Q: The target is an HTH hxlR-type domain-containing protein from Pseudonocardiaceae: MGVTLSDESLPYRHGIHEAMGALSGQWVTAVLASLTARPMTYSKLLEHINRTEERLGWVTHERPLRQKVLTDTLHRMQRDGLVVKIDRPSTFGSTWYQLTPMGRSLLRALLPLAKWAEDHRGELSRARAAHAAGKPADGVSPDSR

The starting design is a 63-residue minibinder: MSRPEEAIDLARRAAKKGASGFLAFLLVVITEFAEQEEDEEIRREVEEIAREAEEILRKAASR

Backbone model:
Amino acid sequence: MGVTLSDESLPYRHGIHEAMGALSGQWVTAVLASLTARPMTYSKLLEHINRTEERLGWVTHERPLRQKVLTDTLHRMQRDGLVVKIDRPSTFGSTWYQLTPMGRSLLRALLPLAKWAEDHRGELSRARAAHAAGKPADGVSPDSR
Amino acid sequence: MSRPEEAIDLARRAAKKGASGFLAFLLVVITEFAEQEEDEEIRREVEEIAREAEEILRKAASR
Repeated sequence: MGVTLSDESLPYRHGIHEAMGALSGQWVTAVLASLTARPMTYSKLLEHINRTEERLGWVTHERPLRQKVLTDTLHRMQRDGLVVKIDRPSTFGSTWYQLTPMGRSLLRALLPLAKWAEDHRGELSRARAAHAAGKPADGVSPDSR
Repeated sequence: MSRPEEAIDLARRAAKKGASGFLAFLLVVITEFAEQEEDEEIRREVEEIAREAEEILRKAASR
């Protein structure tokens, strides 16, 4: 029988963890954004993401998205139901990728989280700097009674 | 937000100030799609996403 409290409570805990896992990976959100309105072939997606980063000035990283990383990212997003393959020869037998309705819903769910991150960016940065310095701002030496 | 070029300029300025790379990327891509989308409901949907991303990025760019 085990120690589980209730089978009904497990879906709620697994749901949020699964969503966060589906977003793990450096390029998942770039793929979501790039496929928002229309399907793309593998090579167009790779080139579109890198070209957009170039136009933005490589604001996140200096390194381009590489084929192995995109392939691994797409495979995982397919397993999570966020993208699907469309077998439609266009040029050189290219595979098309399309965002599912669930993938689009996930993209929309990211907007309030992104707003939260932007609103708290300074606080997060200061908290992390304080932790790296090894000393909290206060409470280290309590008053004598 | 009238054109993709204005979206790129805003996104670049905000990103230089440390704003989210996801929002910058999203604004650029979505703005281009909104300009070309024929389906009114889809176009309205992507324009709402662009407006939300733009609002957040303009705040970041003005810091």

How does it sit on the target?

A: Its second helix supplies the middle of the interface, with F22, F25 and L26 against a largely nonpolar surface. The first helix lies by target R55 and V59, and the third runs along target R108, L111 and K115. All structures and binding outcomes here are computational predictions, and none comes from an assay. Each trial makes substitutions in the template, meaning the best binder so far.

Q: Binder I8, in the first helix, rests against target R55. Give me a call on I8W: keep, cut, or indifferent?

A: Indifferent; predicted binding is flat, so I8 stays. Tryptophan reaches target T52 and L56 as well as R55, but covering more surface here apparently adds little.

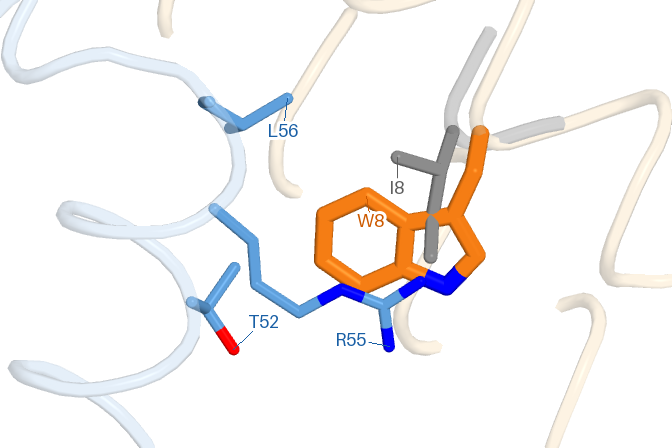
I8W beside target T52, R55 and L56, with the old side chain gray, the new one orange and target residues blue. Each close-up shows one of several predicted models, with close polar atoms joined by dashes; the text counts only contacts that most of the models share.

Q: In the second helix, E32 forms a salt bridge with target R55. How's binding affected by E32Q?

A: It isn't, really, in the prediction. Neutral glutamine only grazes target H48 and R55, which suggests the charge pair contributes little. The template is unchanged.

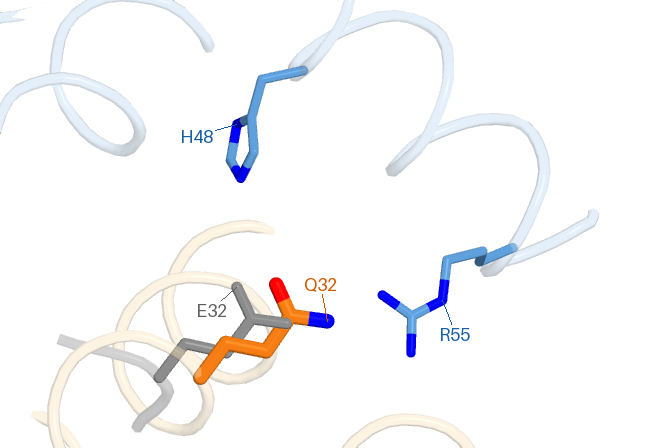
E32Q with target H48 and R55.

Q: A24 in the second helix touches target L56, and I56 in the third meets target K115 and E118. Does A24P with I56W make this a better binder?

A: No, a worse one is predicted, and both are dropped. Proline still touches target L56, tryptophan meets target K115 and D119, and binder S20 and E52 gain polar contacts. Proline may strain the helix, or tryptophan may fit awkwardly; the pair cannot separate these possibilities.

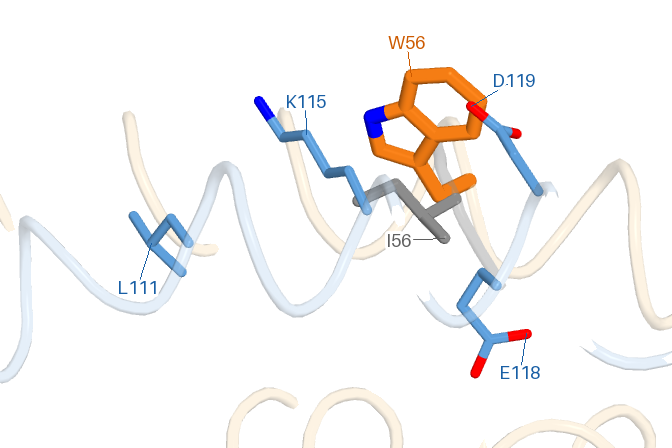
I56W with target L111, K115, E118 and D119.

Q: F22 in the second helix nestles among target T29, L107, L110 and A114, while E52 in the third touches target L111. Does F22I with E52D improve recognition of the target?

A: No, predicted recognition worsens, so neither stays. Aspartate still reaches target L111, but isoleucine retains only target T29. Losing the ring's nonpolar contacts is a plausible cause, though the substitutions come together.

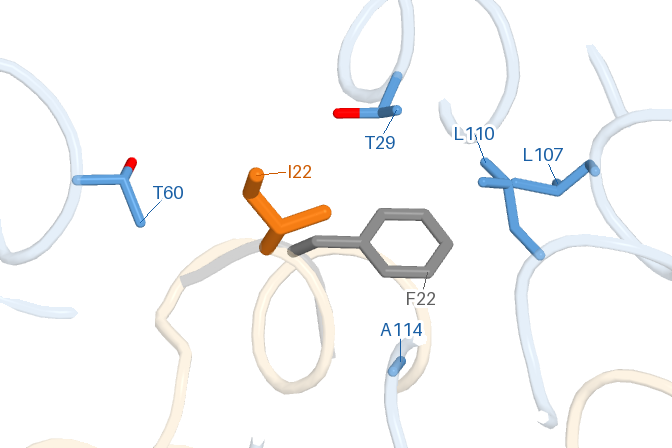
F22I with target T29, L107, L110 and A114.

Q: V46, in the third helix, just brushes target T36. What's the binding verdict on V46L?

A: Favorable: much stronger predicted binding, and this becomes the template. Leucine itself only skims target T36 and A37. Elsewhere, binder V28 gains target L56, and binder F33 trades target R38 for S34. Leucine suits a helix better than valine and may settle the fold, but the contacts alone don't explain so large a gain.

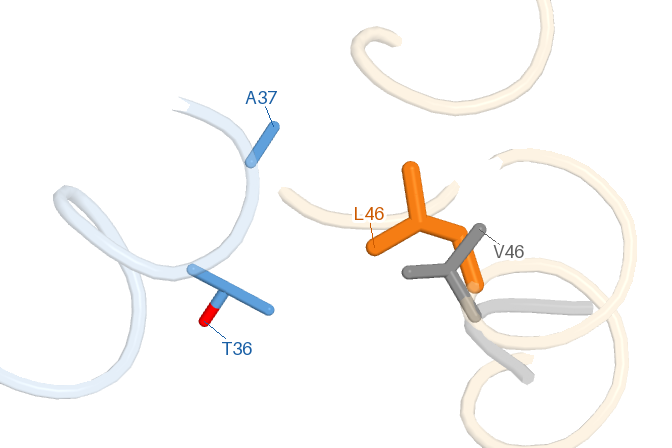
V46L with target T36 and A37.

Q: In the first helix, I8 lies against target R55 and A15 against target V59. Your call on I8L with A15L: keep, cut, or indifferent?

A: Keep; predicted binding improves, and both join the template. L8 still touches target R55, while L15 spans target L56 and V59. Binder E48 gains a salt bridge to target R108, and a few other contacts shift. Fuller coverage of the nonpolar patch by L15 may help, though neither substitution is tested alone.

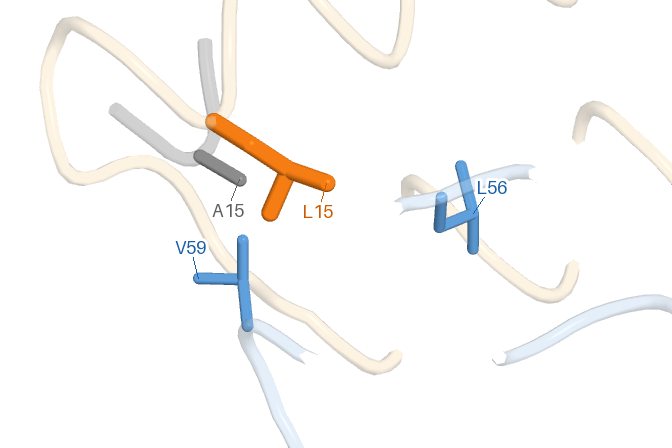
A15L with target L56 and V59.

Q: F33, in the second helix, now contacts target S34, A37, M40 and H48. How's binding affected by F33Q?

A: Hardly at all, as modelled, and F33 remains. Glutamine stays against target A37 and hydrogen-bonds to the backbone of target S34 and A37. The ring seems dispensable despite its broad reach.

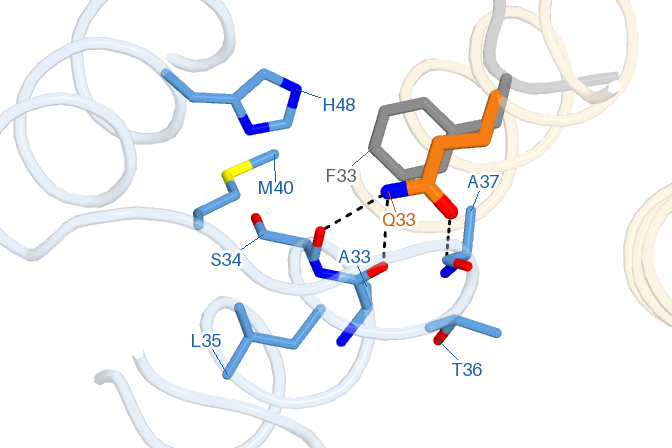
F33Q with target S34, A37, M40 and H48.

Q: V29, in the same helix, sits against target A33, H48 and T52. Does V29T make this a better binder?

A: Yes, it is predicted to, and it enters the template. Threonine is about valine's size, but carries a hydroxyl, and it both touches and hydrogen-bonds to target H48. Some neighboring contacts shift too. The likely benefit is a polar partner for the histidine without added bulk.

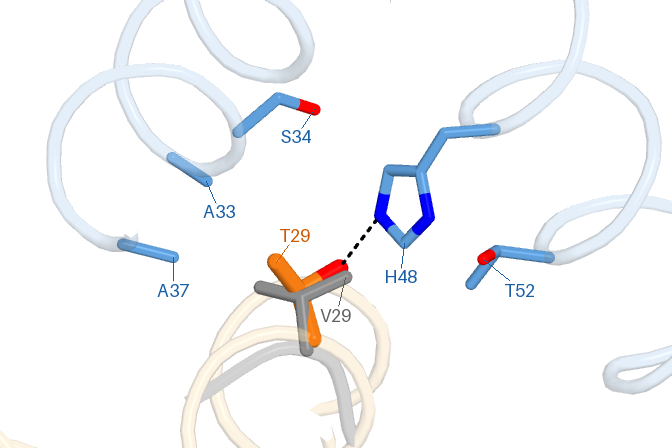
V29T with target A33, H48 and T52.

Q: K59, in the third helix, has no lasting target contact in this template. Does K59N confer improved recognition?

A: No; computed recognition is unaffected, and K59 stays. Asparagine finds no steady partner either, so there is probably little to gain or lose.

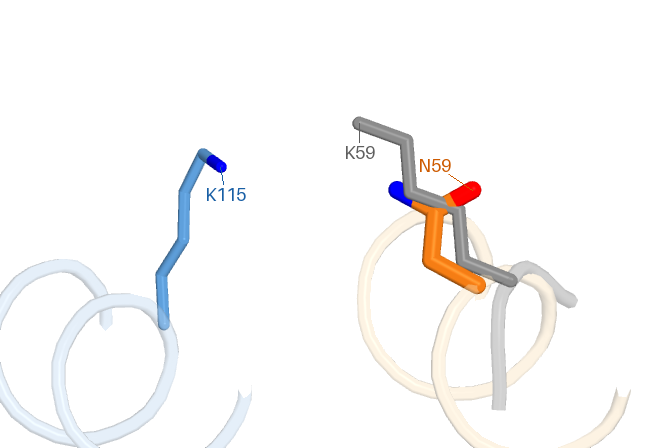
K59N with target K115.

Q: L8 leans on target R55, and S20, in the loop after the first helix, lightly touches target E118. What's the binding verdict on L8Q with S20R?

A: Unfavorable: weaker predicted binding, so the template holds. Glutamine still meets target R55. Arginine lies against target E118 and makes a backbone hydrogen bond with it, but also comes close to target R128, and binder A24 loses target L56. Repulsion between the arginines could be responsible, as could a more polar position 8.

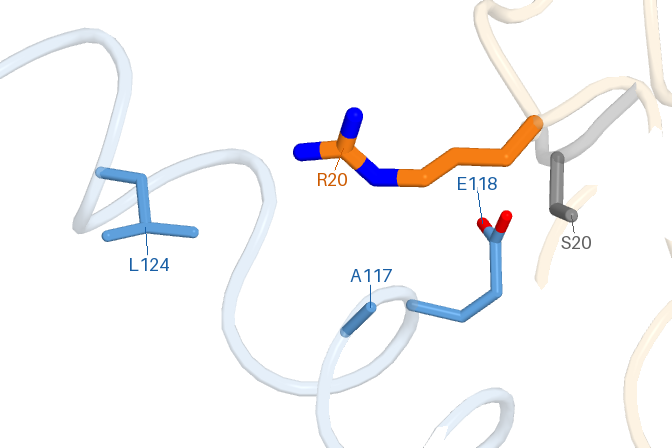
S20R with target A117, E118 and L124.

Q: L23, in the second helix, contacts target A114. Keep, cut, or indifferent on L23T?

A: Indifferent; modelled binding is flat, and L23 is retained. The shorter threonine scarcely reaches target A114, but binder I56 picks up that contact, perhaps compensating.

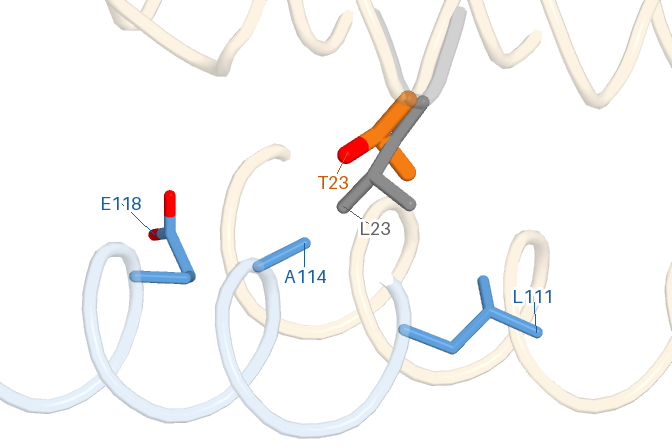
L23T with target L111, A114 and E118.

Q: F22 sits among target T29, L107, L110 and A114, and L26, a helical turn along, meets target A33 and L107. How's binding affected by F22T with L26D?

A: Very negatively, by prediction, and both are discarded. The variant cannot be placed reliably on the target, so its contacts are unknown. Removing a ring and putting a charge against a nonpolar surface probably undermines the center of the interface, though each substitution's share is unclear.

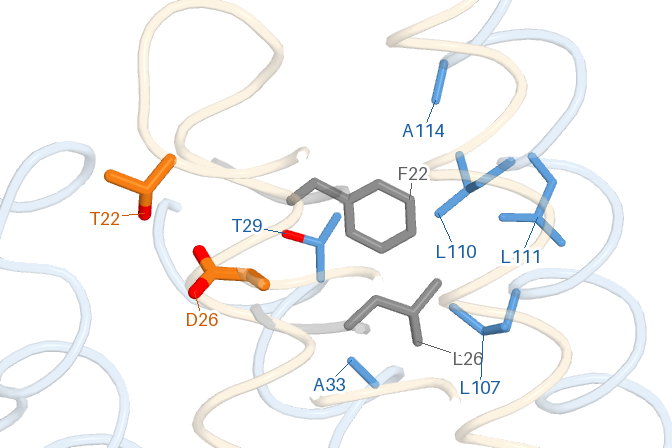
F22T and L26D laid onto the template's pose, with target T29, A33, L107, L110 and A114.

Q: Binder E52 rests on target L111. Does E52F make this a better binder?

A: No, it's predicted to be about the same, and is not adopted. Phenylalanine touches target L111 and K115, and binder I49 also gains target L111. Extra nonpolar contact along this part of the third helix seems to earn little.

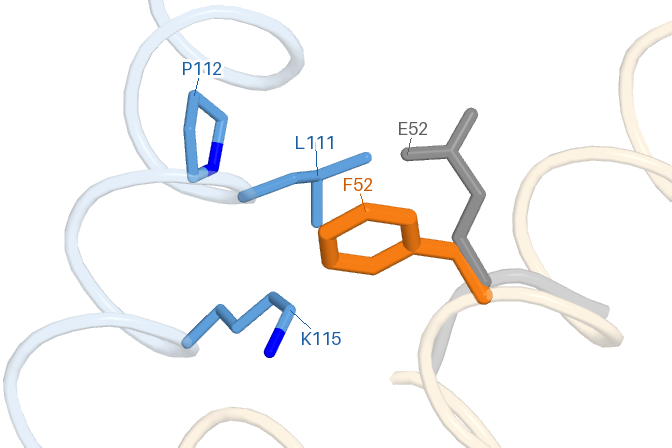
E52F with target L111, P112 and K115.

Q: Binder F33 currently touches target A37, R38, M40 and H48. Does F33S improve recognition of the target?

A: No; predicted recognition is essentially unchanged, so the template stands. Serine keeps only target A37, and binder Q36 loses its hydrogen bond to target R38. Together with F33Q, this suggests position 33 needs no large side chain.

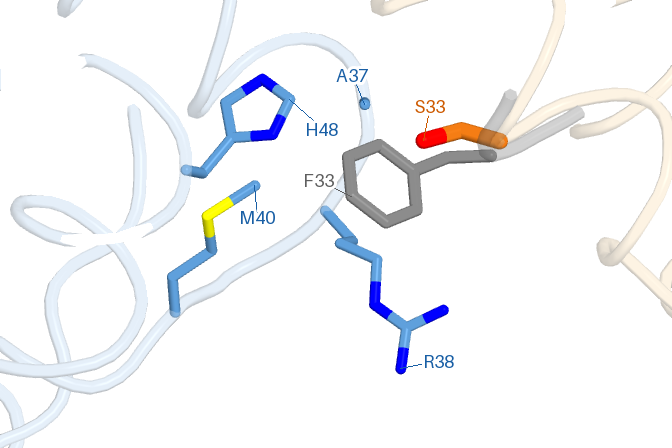
F33S with target A37, R38, M40 and H48.

Q: Back at binder E52, against target L111, what's the binding verdict on E52R?

A: Indifferent: no real change is predicted, and E52 stays. Arginine preserves the contact with target L111 while bringing its positive charge near target R108. A flexible side chain may let water soften that repulsion.

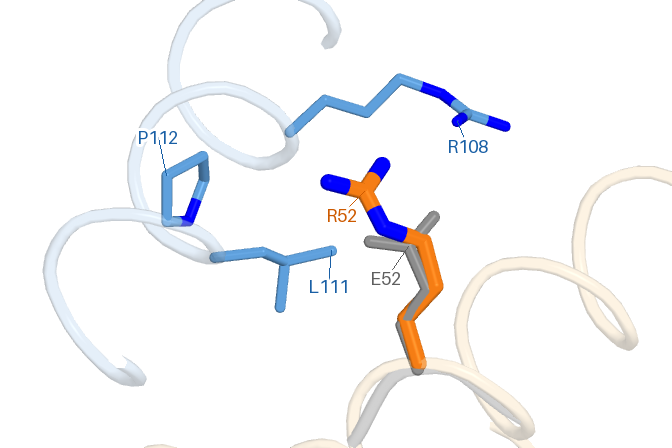
E52R with target R108, L111 and P112.

Q: E45, in the third helix, makes a salt bridge with target R108. Give me a call on E45D: keep, cut, or indifferent?

A: Indifferent; expected binding is flat, and E45 remains. Aspartate is one carbon shorter but keeps the bridge, presumably because the long arginine can adjust.

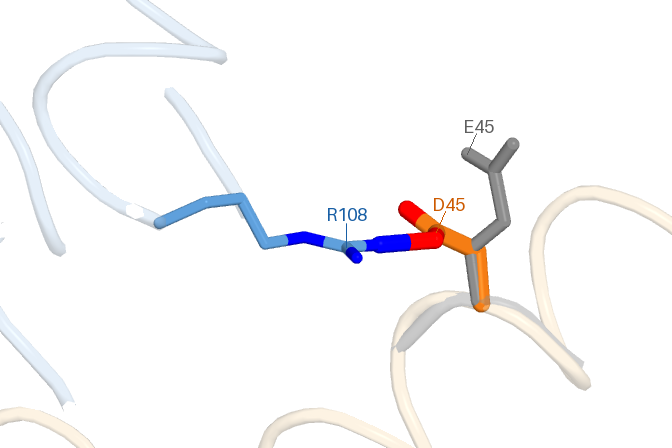
E45D with target R108.

Q: Binder T29 touches and hydrogen-bonds to target H48, and L46 now sits against target T36 and A37. How's binding affected by T29W with L46I?

A: Negatively, with a large predicted loss, so neither is kept. Tryptophan contacts target S34, M40, H48 and I49, hydrogen-bonding to the S34 backbone instead of the histidine. Isoleucine retains only target A37, and binder F22 and F33 both lose contacts. The bulky ring may displace the second helix, while isoleucine, branched near the backbone like valine, may undo leucine's benefit.

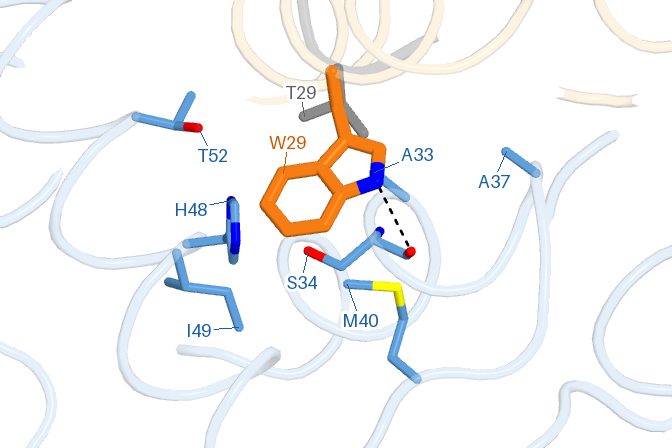
T29W with target S34, M40, H48 and I49.

Q: I30, in the second helix, lies on target T36 and A37. Does I30F make this a better binder?

A: No, it's computed to be much the same, and I30 stays. The ring adds target A33, and binder E45 and E48 gain salt bridges to target R104 and R108, respectively. Those additions apparently bring little net benefit.

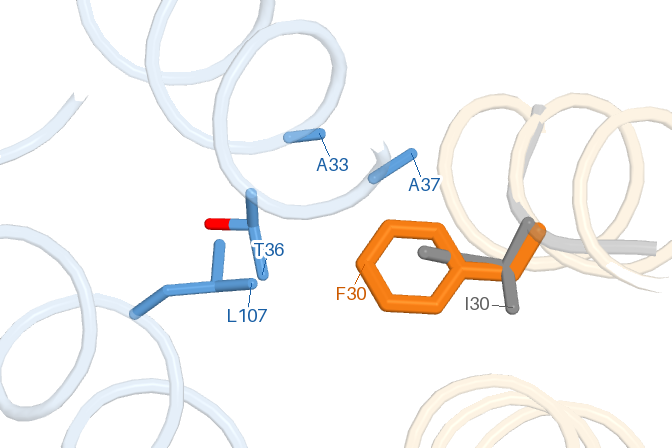
I30F with target A33, T36, A37 and L107.

Q: Which design ranks best overall?

A: The one carrying I8L, A15L, V29T and V46L. Its predicted binding is far better than the starting design's, and its interface is modelled with confidence.

Its sequence is: MSRPEEALDLARRALKKGASGFLAFLLVTITEFAEQEEDEEIRRELEEIAREAEEILRKAASR

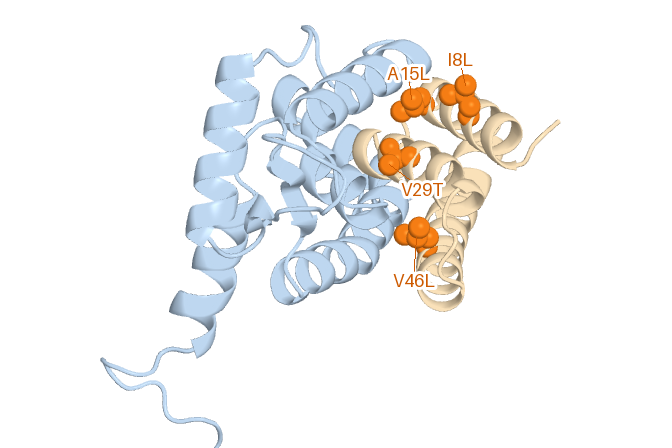
The whole final complex, with the target pale blue, the binder pale orange and side chains that differ from the start as orange spheres.

Q: What does this target want from a binder?

A: The predictions favor a nonpolar center, with binder F22 and L26 against the surface around target L107, although the evidence comes from paired substitutions. Binder F25 makes broad contact beside them but is untested. The clearest preferences are leucine over valine at position 46, near target T36 and A37, and a small hydrogen-bonding threonine at 29, facing target H48. Leucines at 8 and 15 are favored as a pair, along target R55, L56 and V59.

Binder positions 23, 30, 32, 33, 45, 52 and 59 tolerate the single substitutions tried, and extra contacts alone do not assure better predicted binding. The features to avoid, each seen only alongside another substitution, are a smaller residue at 22, a charge at 26, proline at 24, tryptophan at 29 or 56, isoleucine at 46, and arginine at 20 combined with glutamine at 8.